# Side-chain changes in a nanobody against a LysR family regulator

A helical surface that mixes charged, polar and hydrophobic residues poses an awkward chemical problem. A binder has to cover the nonpolar patches while leaving the nearby arginines, glutamate and amides with either a partner or access to water. The site here was of that kind, on a LysR family transcriptional regulator from Enterobacteriaceae, and the binder was a nanobody (VHH).

Target sequence: MSAQDRQTLSLPSLRNLQAFIAVANALSIHQAAEQLNVTPSAVSHQIASLESWMGKKLFIRSGKGVQLTPTGEKYLREVSAAMSAIGRATDQIVKEKDNAVLRVHSSPTFGSSCL

Starting nanobody: QVQLVESGGGLVQAGGSLRLSCAASGRTSSLYAMGWFRQAQGKEREFVATIRLSGGSTYYTNSVKGRFTISRDDATNTVYLQMNSLKPEDTAIYYCAASEIDFFPGLIRPVLYDYWGQGTQVTVSS

Folding the sequences together gives this model.
Amino acid sequence: MSAQDRQTLSLPSLRNLQAFIAVANALSIHQAAEQLNVTPSAVSHQIASLESWMGKKLFIRSGKGVQLTPTGEKYLREVSAAMSAIGRATDQIVKEKDNAVLRVHSSPTFGSSCL
Amino acid sequence: QVQLVESGGGLVQAGGSLRLSCAASGRTSSLYAMGWFRQAQGKEREFVATIRLSGGSTYYTNSVKGRFTISRDDATNTVYLQMNSLKPEDTAIYYCAASEIDFFPGLIRPVLYDYWGQGTQVTVSS
């Protein structure tokens, strides 16, 4: 894992956030690794890198597997809400008709009926 | 705000069935998912089932697959949990929950749900 996985401007890397969400939902490094199609050691490194970058522990590793800390539960909520908002914004743009763009592109002043 | 009201709990013998209902009222247009959690005495609240309100996709915890079915009535914003082949291990308080996050199917952690009902007791005797 390289330094380019760390984000500037108060954002962690997307790869590390994706690993965090996958582990938080599965409560298992191995299951998260399968879901992300990477190795378990890669997932473990991504989590450790995120925690180091934040200066906070998000998970507790115990004999019964992985559990979220209280900080990790708060972060899961906030990150999931942010990702949902991004998804909604993306869907709104994708669902917009390109009528205005097509009208400008294909119909200057005299060609508006070509739409 | 959203209010959730559960009904349908009770006492049933092993192998029996119950149907839980959860009616959502208030500002329900903000909801993307509804689901069920349960809490046995002395245990943490655990995920049972969730349904995405757009499209009707469902997701279940492994221990209830094939026995429980979550469904919804779009007209009334009511979600149901049909519980068949009940076992004593299913004994718990069942909570309806609703989420303003569209992050399906990853809505299996309680912290991802914004609204909760008061719970309804399900007791399965052997």

All structures and outcomes below were computed, and none reflects a measured affinity. Numbering runs sequentially along each chain, without an antibody numbering scheme.

In the starting model, CDR3 supplied most of the interface. Its I101, F103, I108 and L112 lay against the target, the backbone of D102 made a hydrogen bond, and R109 and D114 formed salt bridges with target E73 and R77, respectively. Each variant carried one change to the nanobody and was compared with the parent sequence, meaning the best design up to that point.

## Y32F

Y32F, in CDR1, was predicted to be neutral. The tyrosine had rested against target R88, and phenylalanine did the same. An aromatic ring can lie along an arginine side chain with or without a hydroxyl, so that group appeared to contribute little. The parent sequence kept Y32.

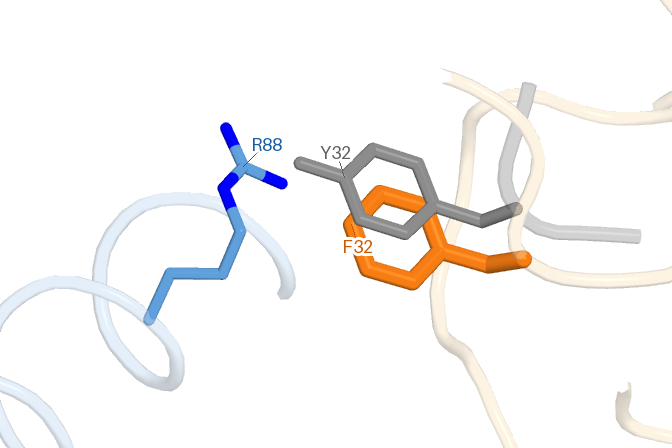
Y32F beside target R88, with the old side chain in gray, the new one in orange and target residues in blue. In every panel, a dashed line is a polar contact in that particular model; the discussion ignores those that don't recur across predictions.

## Y32L

Y32L also left predicted affinity about where it was. Leucine preserved the contact with target R88, presumably because the arginine's methylene groups offer some nonpolar surface. In this parent sequence an aromatic ring seemed dispensable, but removing it brought no advantage, and the change was not kept.

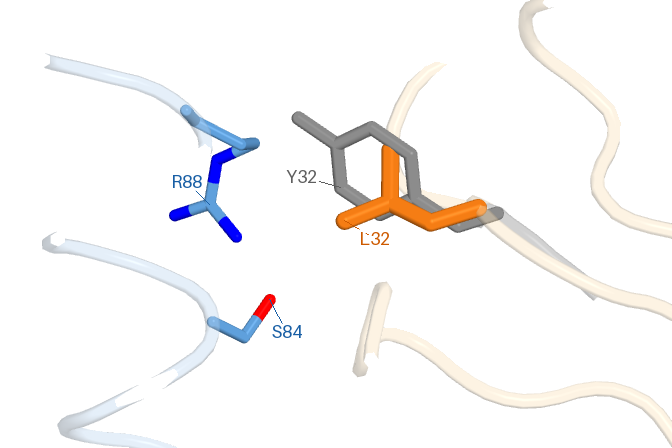
Y32L shown with target S84 and R88.

## I101T

I101T, in CDR3, came out far behind in the prediction. Isoleucine had been seated against target R77, S80 and A81, whereas the threonine variant could not be placed on the target with confidence. Threonine retains the β-branch but is smaller and carries a hydroxyl. It probably covered this patch less well while adding a polar group that is costly to bury.

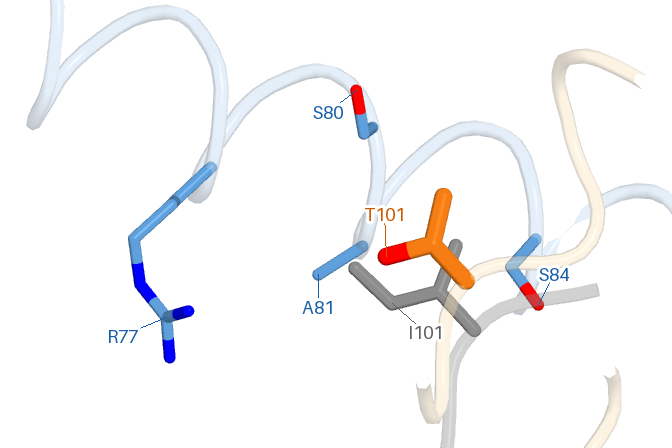
I101T with target R77, S80, A81 and S84.

## G106D

Predicted affinity decreased with G106D. This CDR3 glycine had only grazed target N25, and the aspartate variant gave no reliable model of the complex. Such a light contact did not explain the loss. Glycine may have permitted a backbone shape that the loop needed, or there may have been no comfortable place for a carboxylate.

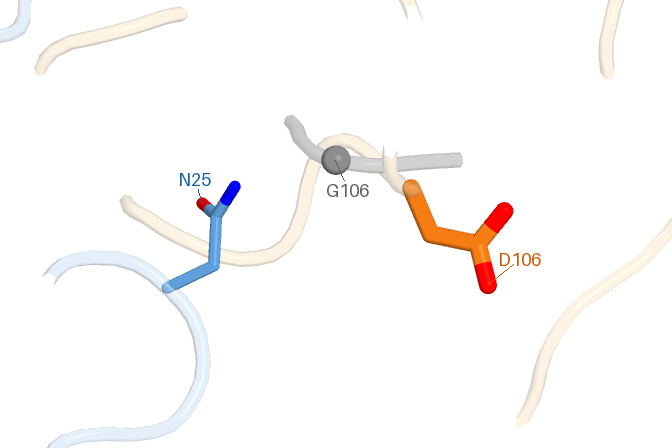
G106D near target N25.

## V111I

V111I made no clear difference to the prediction. The CDR3 valine had brushed target E73, L76 and R77, while isoleucine settled more firmly against R77. Both residues are β-branched and hydrophobic, and the extra carbon was apparently accommodated without adding much. Valine stayed in the parent sequence.

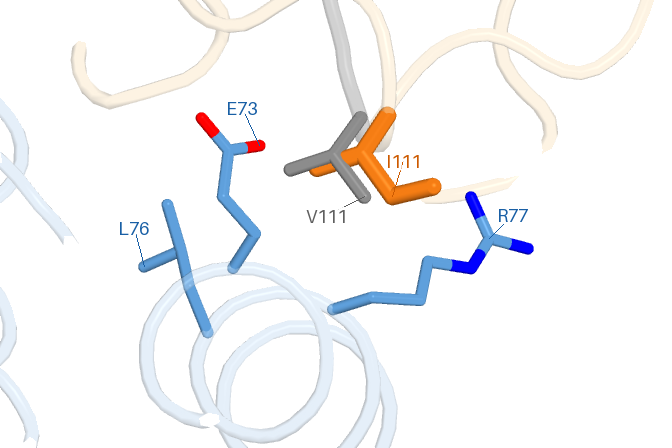
V111I alongside target E73, L76 and R77.

## D102E

The predicted effect of D102E was negative. D102, in CDR3, had hydrogen-bonded through its backbone to target S84, and with glutamate the binding arrangement became uncertain. The charge was unchanged and the backbone atoms were still available, so the contact alone did not account for this. One possibility is that the shorter aspartate better supported the local shape of the loop.

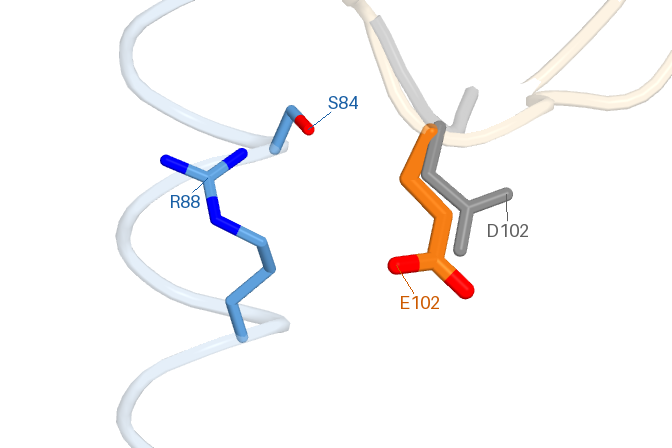
D102E laid onto the earlier design's pose, with target S84 and R88.

## D114G

D114G produced a large predicted loss. The aspartate, near the end of CDR3, had formed a salt bridge with target R77, and no trustworthy pose emerged for the glycine variant. Removing the carboxylate took away a charge partner for the arginine, which was the likeliest cause. Glycine may also have loosened the base of the loop.

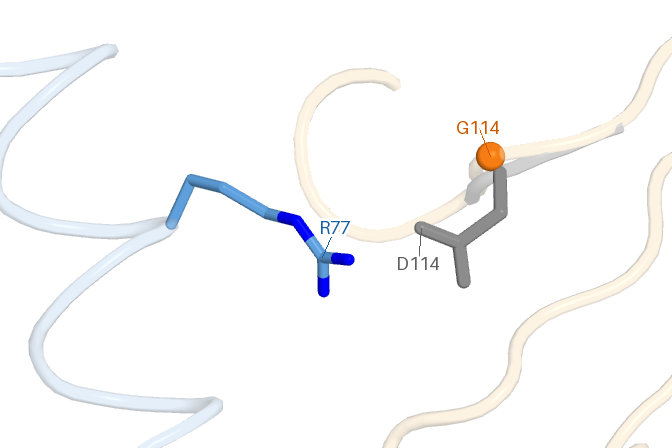
D114G superimposed on the earlier design's pose, next to target R77.

## D114I

D114I was predicted to be deleterious as well, though less severely than glycine. Isoleucine supplied bulk but could not reproduce the salt bridge to target R77, and this complex also lacked a dependable model. Together, the two replacements suggested that the negative charge mattered more than simply filling the space. D114 was retained.

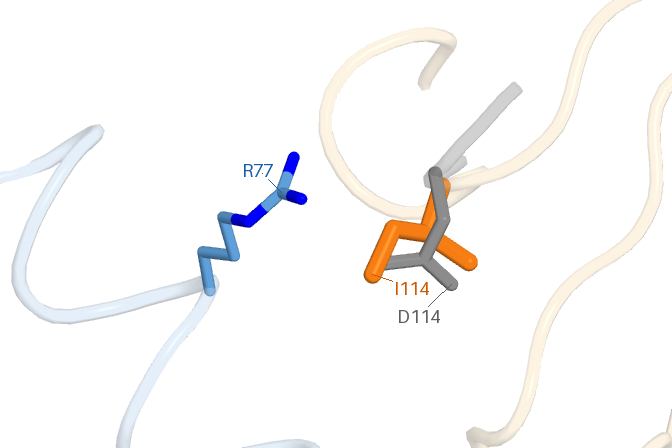
D114I with target R77.

## I108A

I108A, in CDR3, gave a large predicted gain. Isoleucine had leaned against target N25. Alanine maintained that contact and also formed a backbone hydrogen bond to the same asparagine.

The effect spread along the loop. The backbone of nanobody L107 gained a hydrogen bond to target N25, nanobody R109 came into contact with target A24, and the backbone of nanobody V111 gained a hydrogen bond to target R77. A reasonable reading is that the bulky isoleucine had held the loop away from a polar spot, and a methyl group let the main chain approach closely enough to bond. The I108A variant became the parent sequence.

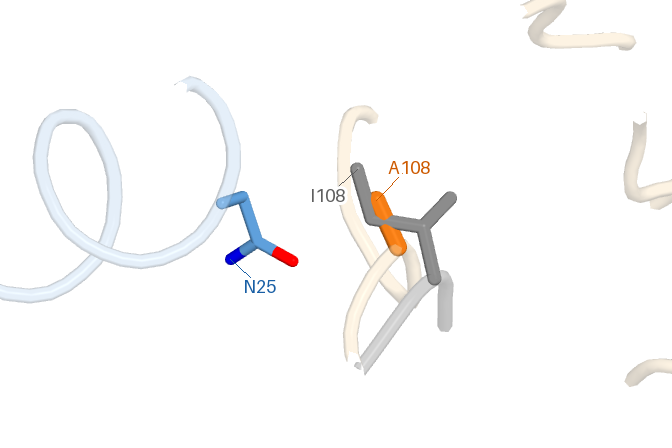
I108A at target N25.

## L112Y

On the new parent sequence, L112Y sharply decreased predicted affinity. The CDR3 leucine had nestled against target L76 and R77, with a backbone hydrogen bond to R77. With tyrosine, the model no longer settled convincingly on the target. Leucine against leucine is a good nonpolar match, and a longer, rigid ring with a polar tip probably did not fit the same space.

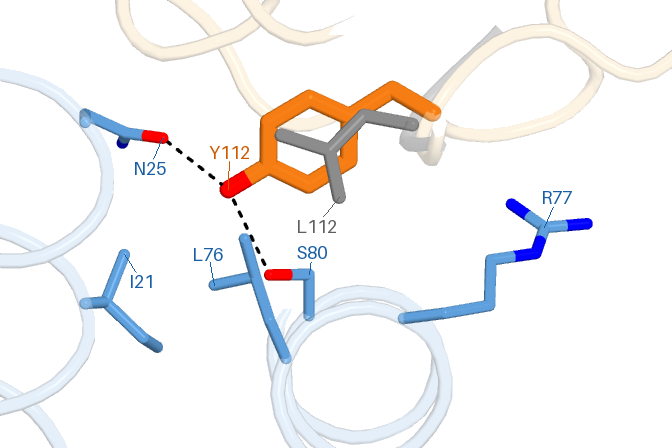
L112Y among target I21, N25, L76, R77 and S80.

## V111N

V111N fell far behind the parent sequence in the prediction. Valine had made a backbone hydrogen bond to target R77 and rested against that residue. Asparagine kept the backbone bond and added hydrogen bonds to target E73, including its backbone, but lost the close packing with R77.

New hydrogen bonds were therefore no guarantee of improvement. An amide gives up bonds to water when it enters an interface, so the net return can be poor. Since isoleucine had been tolerated earlier, this position seemed to prefer a branched nonpolar side chain.

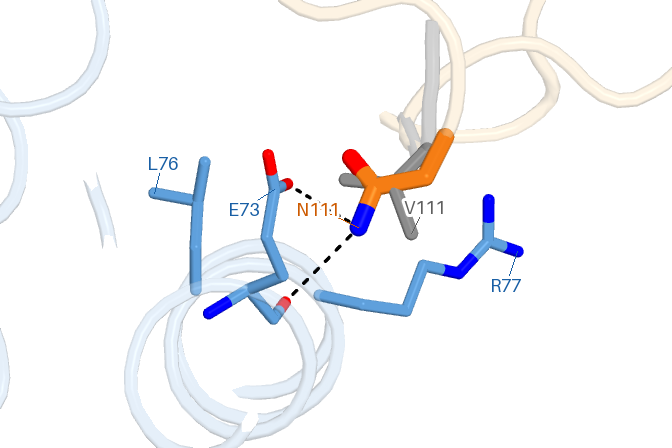
V111N with target E73, L76 and R77.

## Y32L with A108 present

Tested on the parent sequence containing A108, Y32L resulted in a predicted loss. Both tyrosine and leucine still contacted target R88, so the contacts offered no explanation. The same change had been neutral before, a reminder that tolerance in one background may not transfer to another. Y32 remained.

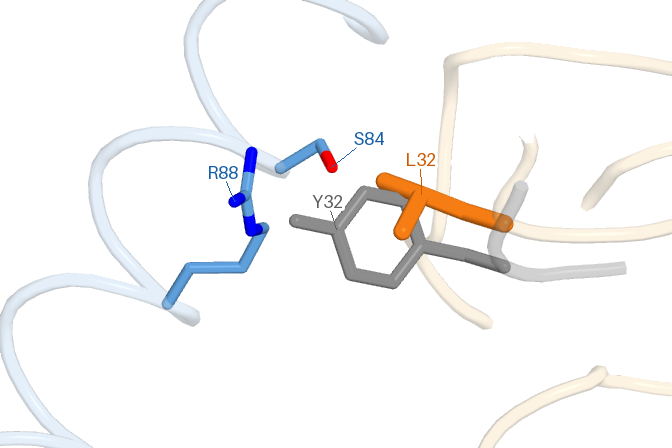
The Y32L change beside target S84 and R88.

## I101Y

I101Y was predicted to be strongly deleterious. Isoleucine had again been lying against target R77, S80 and A81, and the tyrosine variant had no well-defined docked position. The small serine and alanine side chains allow a close approach to the helix, and a large phenolic ring may have prevented it. Along with the threonine result, this suggested that both size and nonpolar character mattered.

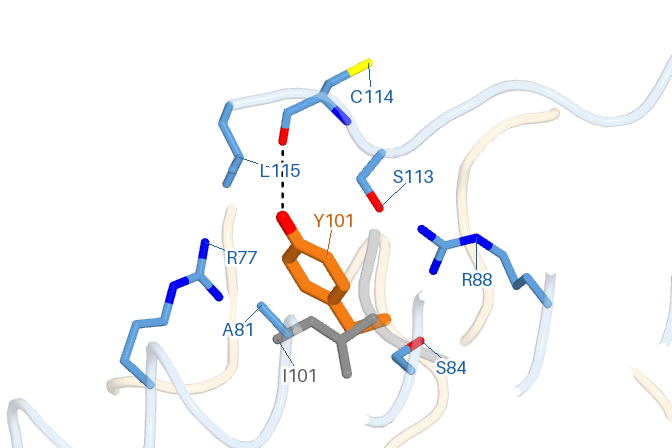
I101Y with target R77, A81, S84, R88, S113, C114 and L115.

## I101T with A108 present

Repeating I101T on this parent sequence again had a strongly negative predicted effect. The isoleucine's fit against target R77, S80 and A81 gave way to an uncertain complex. The extra backbone bonds that accompanied A108 apparently could not compensate for a smaller, more polar residue here, and I101 was kept.

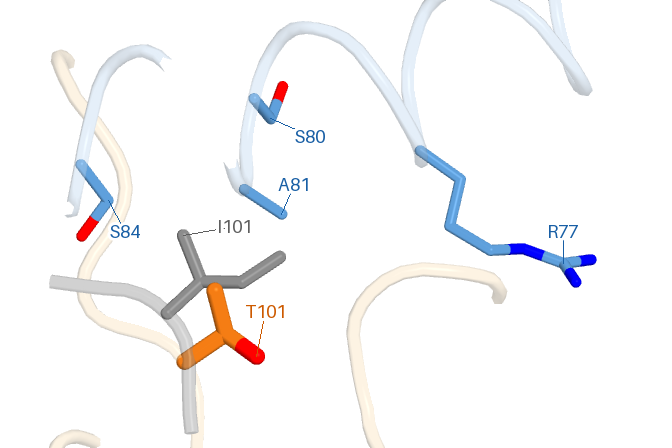
I101T shown against target R77, S80, A81 and S84.

## F103Y

F103Y, in CDR3, came out ahead in the prediction. Phenylalanine had covered target I21 and M83, and tyrosine preserved those contacts, as expected for a ring of the same shape against a hydrophobic patch. Elsewhere, N62 in the nanobody framework gained a hydrogen bond to target Q31.

No hydrogen bond was seen for the new hydroxyl, so the local contacts did not explain the gain. A small shift in how the nanobody sat may have brought N62 into reach. F103Y was carried forward with I108A as the new parent sequence.

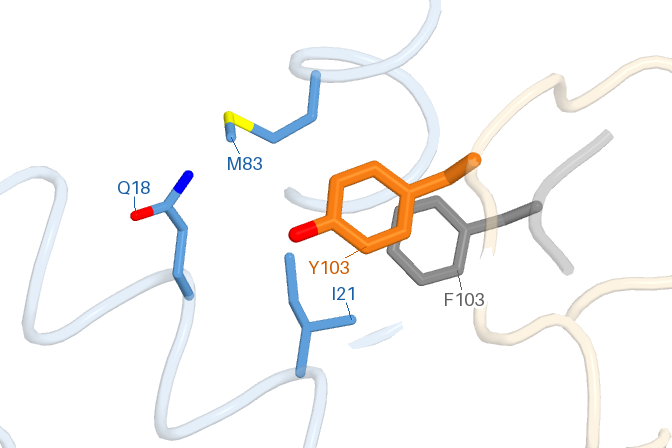
F103Y near target Q18, I21 and M83.

## L31I

Predicted affinity was essentially unchanged by L31I. Neither residue at this CDR1 position made a persistent contact with the target, so moving the side-chain branch probably had little to act on. The parent sequence kept leucine.

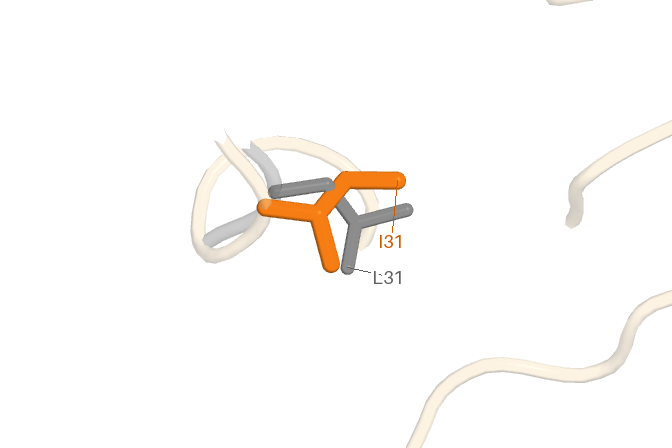
L31I, with no target residue close enough to be drawn.

## T28M

T28M, also in CDR1, was predicted to be neutral. Threonine had no consistent target contact, and the longer, flexible methionine did not establish one. The change was not retained.

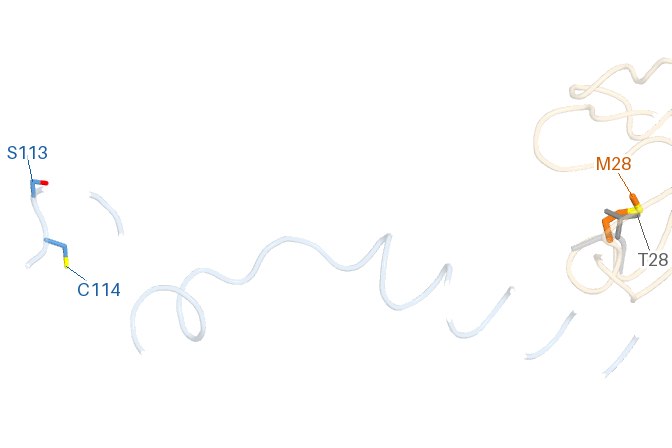
T28M with target S113 and C114.

## T28I

T28I finished roughly level with the parent sequence in the prediction. Like threonine and methionine, isoleucine formed no lasting contact with the target. Added hydrophobicity seemed to offer nothing without a surface to cover, and T28 stayed.

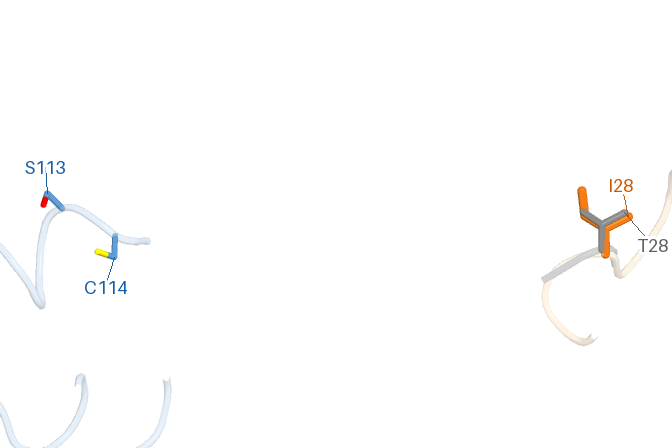
T28I shown with target S113 and C114.

## The resulting design

The best design overall combined I108A and F103Y. It came out far ahead of the starting nanobody in the prediction, with a confidently modelled interface.

Final sequence: QVQLVESGGGLVQAGGSLRLSCAASGRTSSLYAMGWFRQAQGKEREFVATIRLSGGSTYYTNSVKGRFTISRDDATNTVYLQMNSLKPEDTAIYYCAASEIDYFPGLARPVLYDYWGQGTQVTVSS

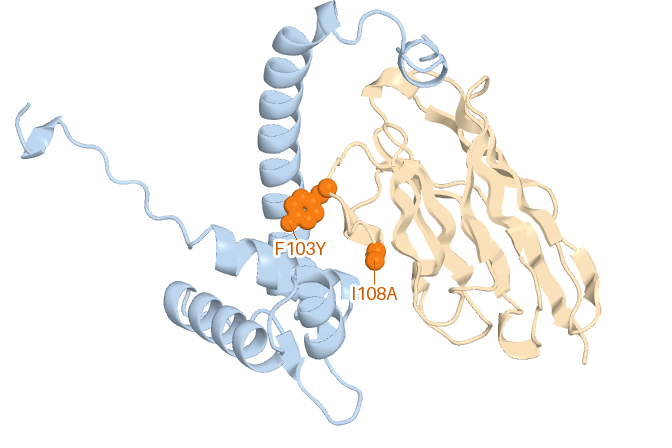
The whole final complex, with the target in pale blue, the nanobody in pale orange and the side chains that differ from the start as orange spheres.

## What this target wants from a binder

The predictions favored an interface carried by CDR3 and organized around the target helix bearing R77. The nanobody met that arginine with a carboxylate at D114 and with medium-sized aliphatic side chains at I101 and V111, while L112 covered the neighboring target L76. Tyrosine was preferred to phenylalanine at nanobody position 103, over target I21 and M83. Near target N25, a small residue at position 108 was favored, apparently because it let the loop backbone hydrogen-bond.

The final model also paired nanobody R109 with target E73, with further contacts to target A24, L68 and L76. Nanobody P105 touched target Q35, and nanobody N62 bonded to target Q31. These three binder positions were never varied, so their importance was not tested.

The predictions argued against removing the charge at nanobody position 114, placing tyrosine at 101 or 112, or introducing threonine at 101 or asparagine at 111. They also favored leaving D102 and G106 alone, and keeping Y32 once A108 was present. The hydrophobic replacements tried at positions 28 and 31, which made no steady contact with the target, offered no predicted benefit.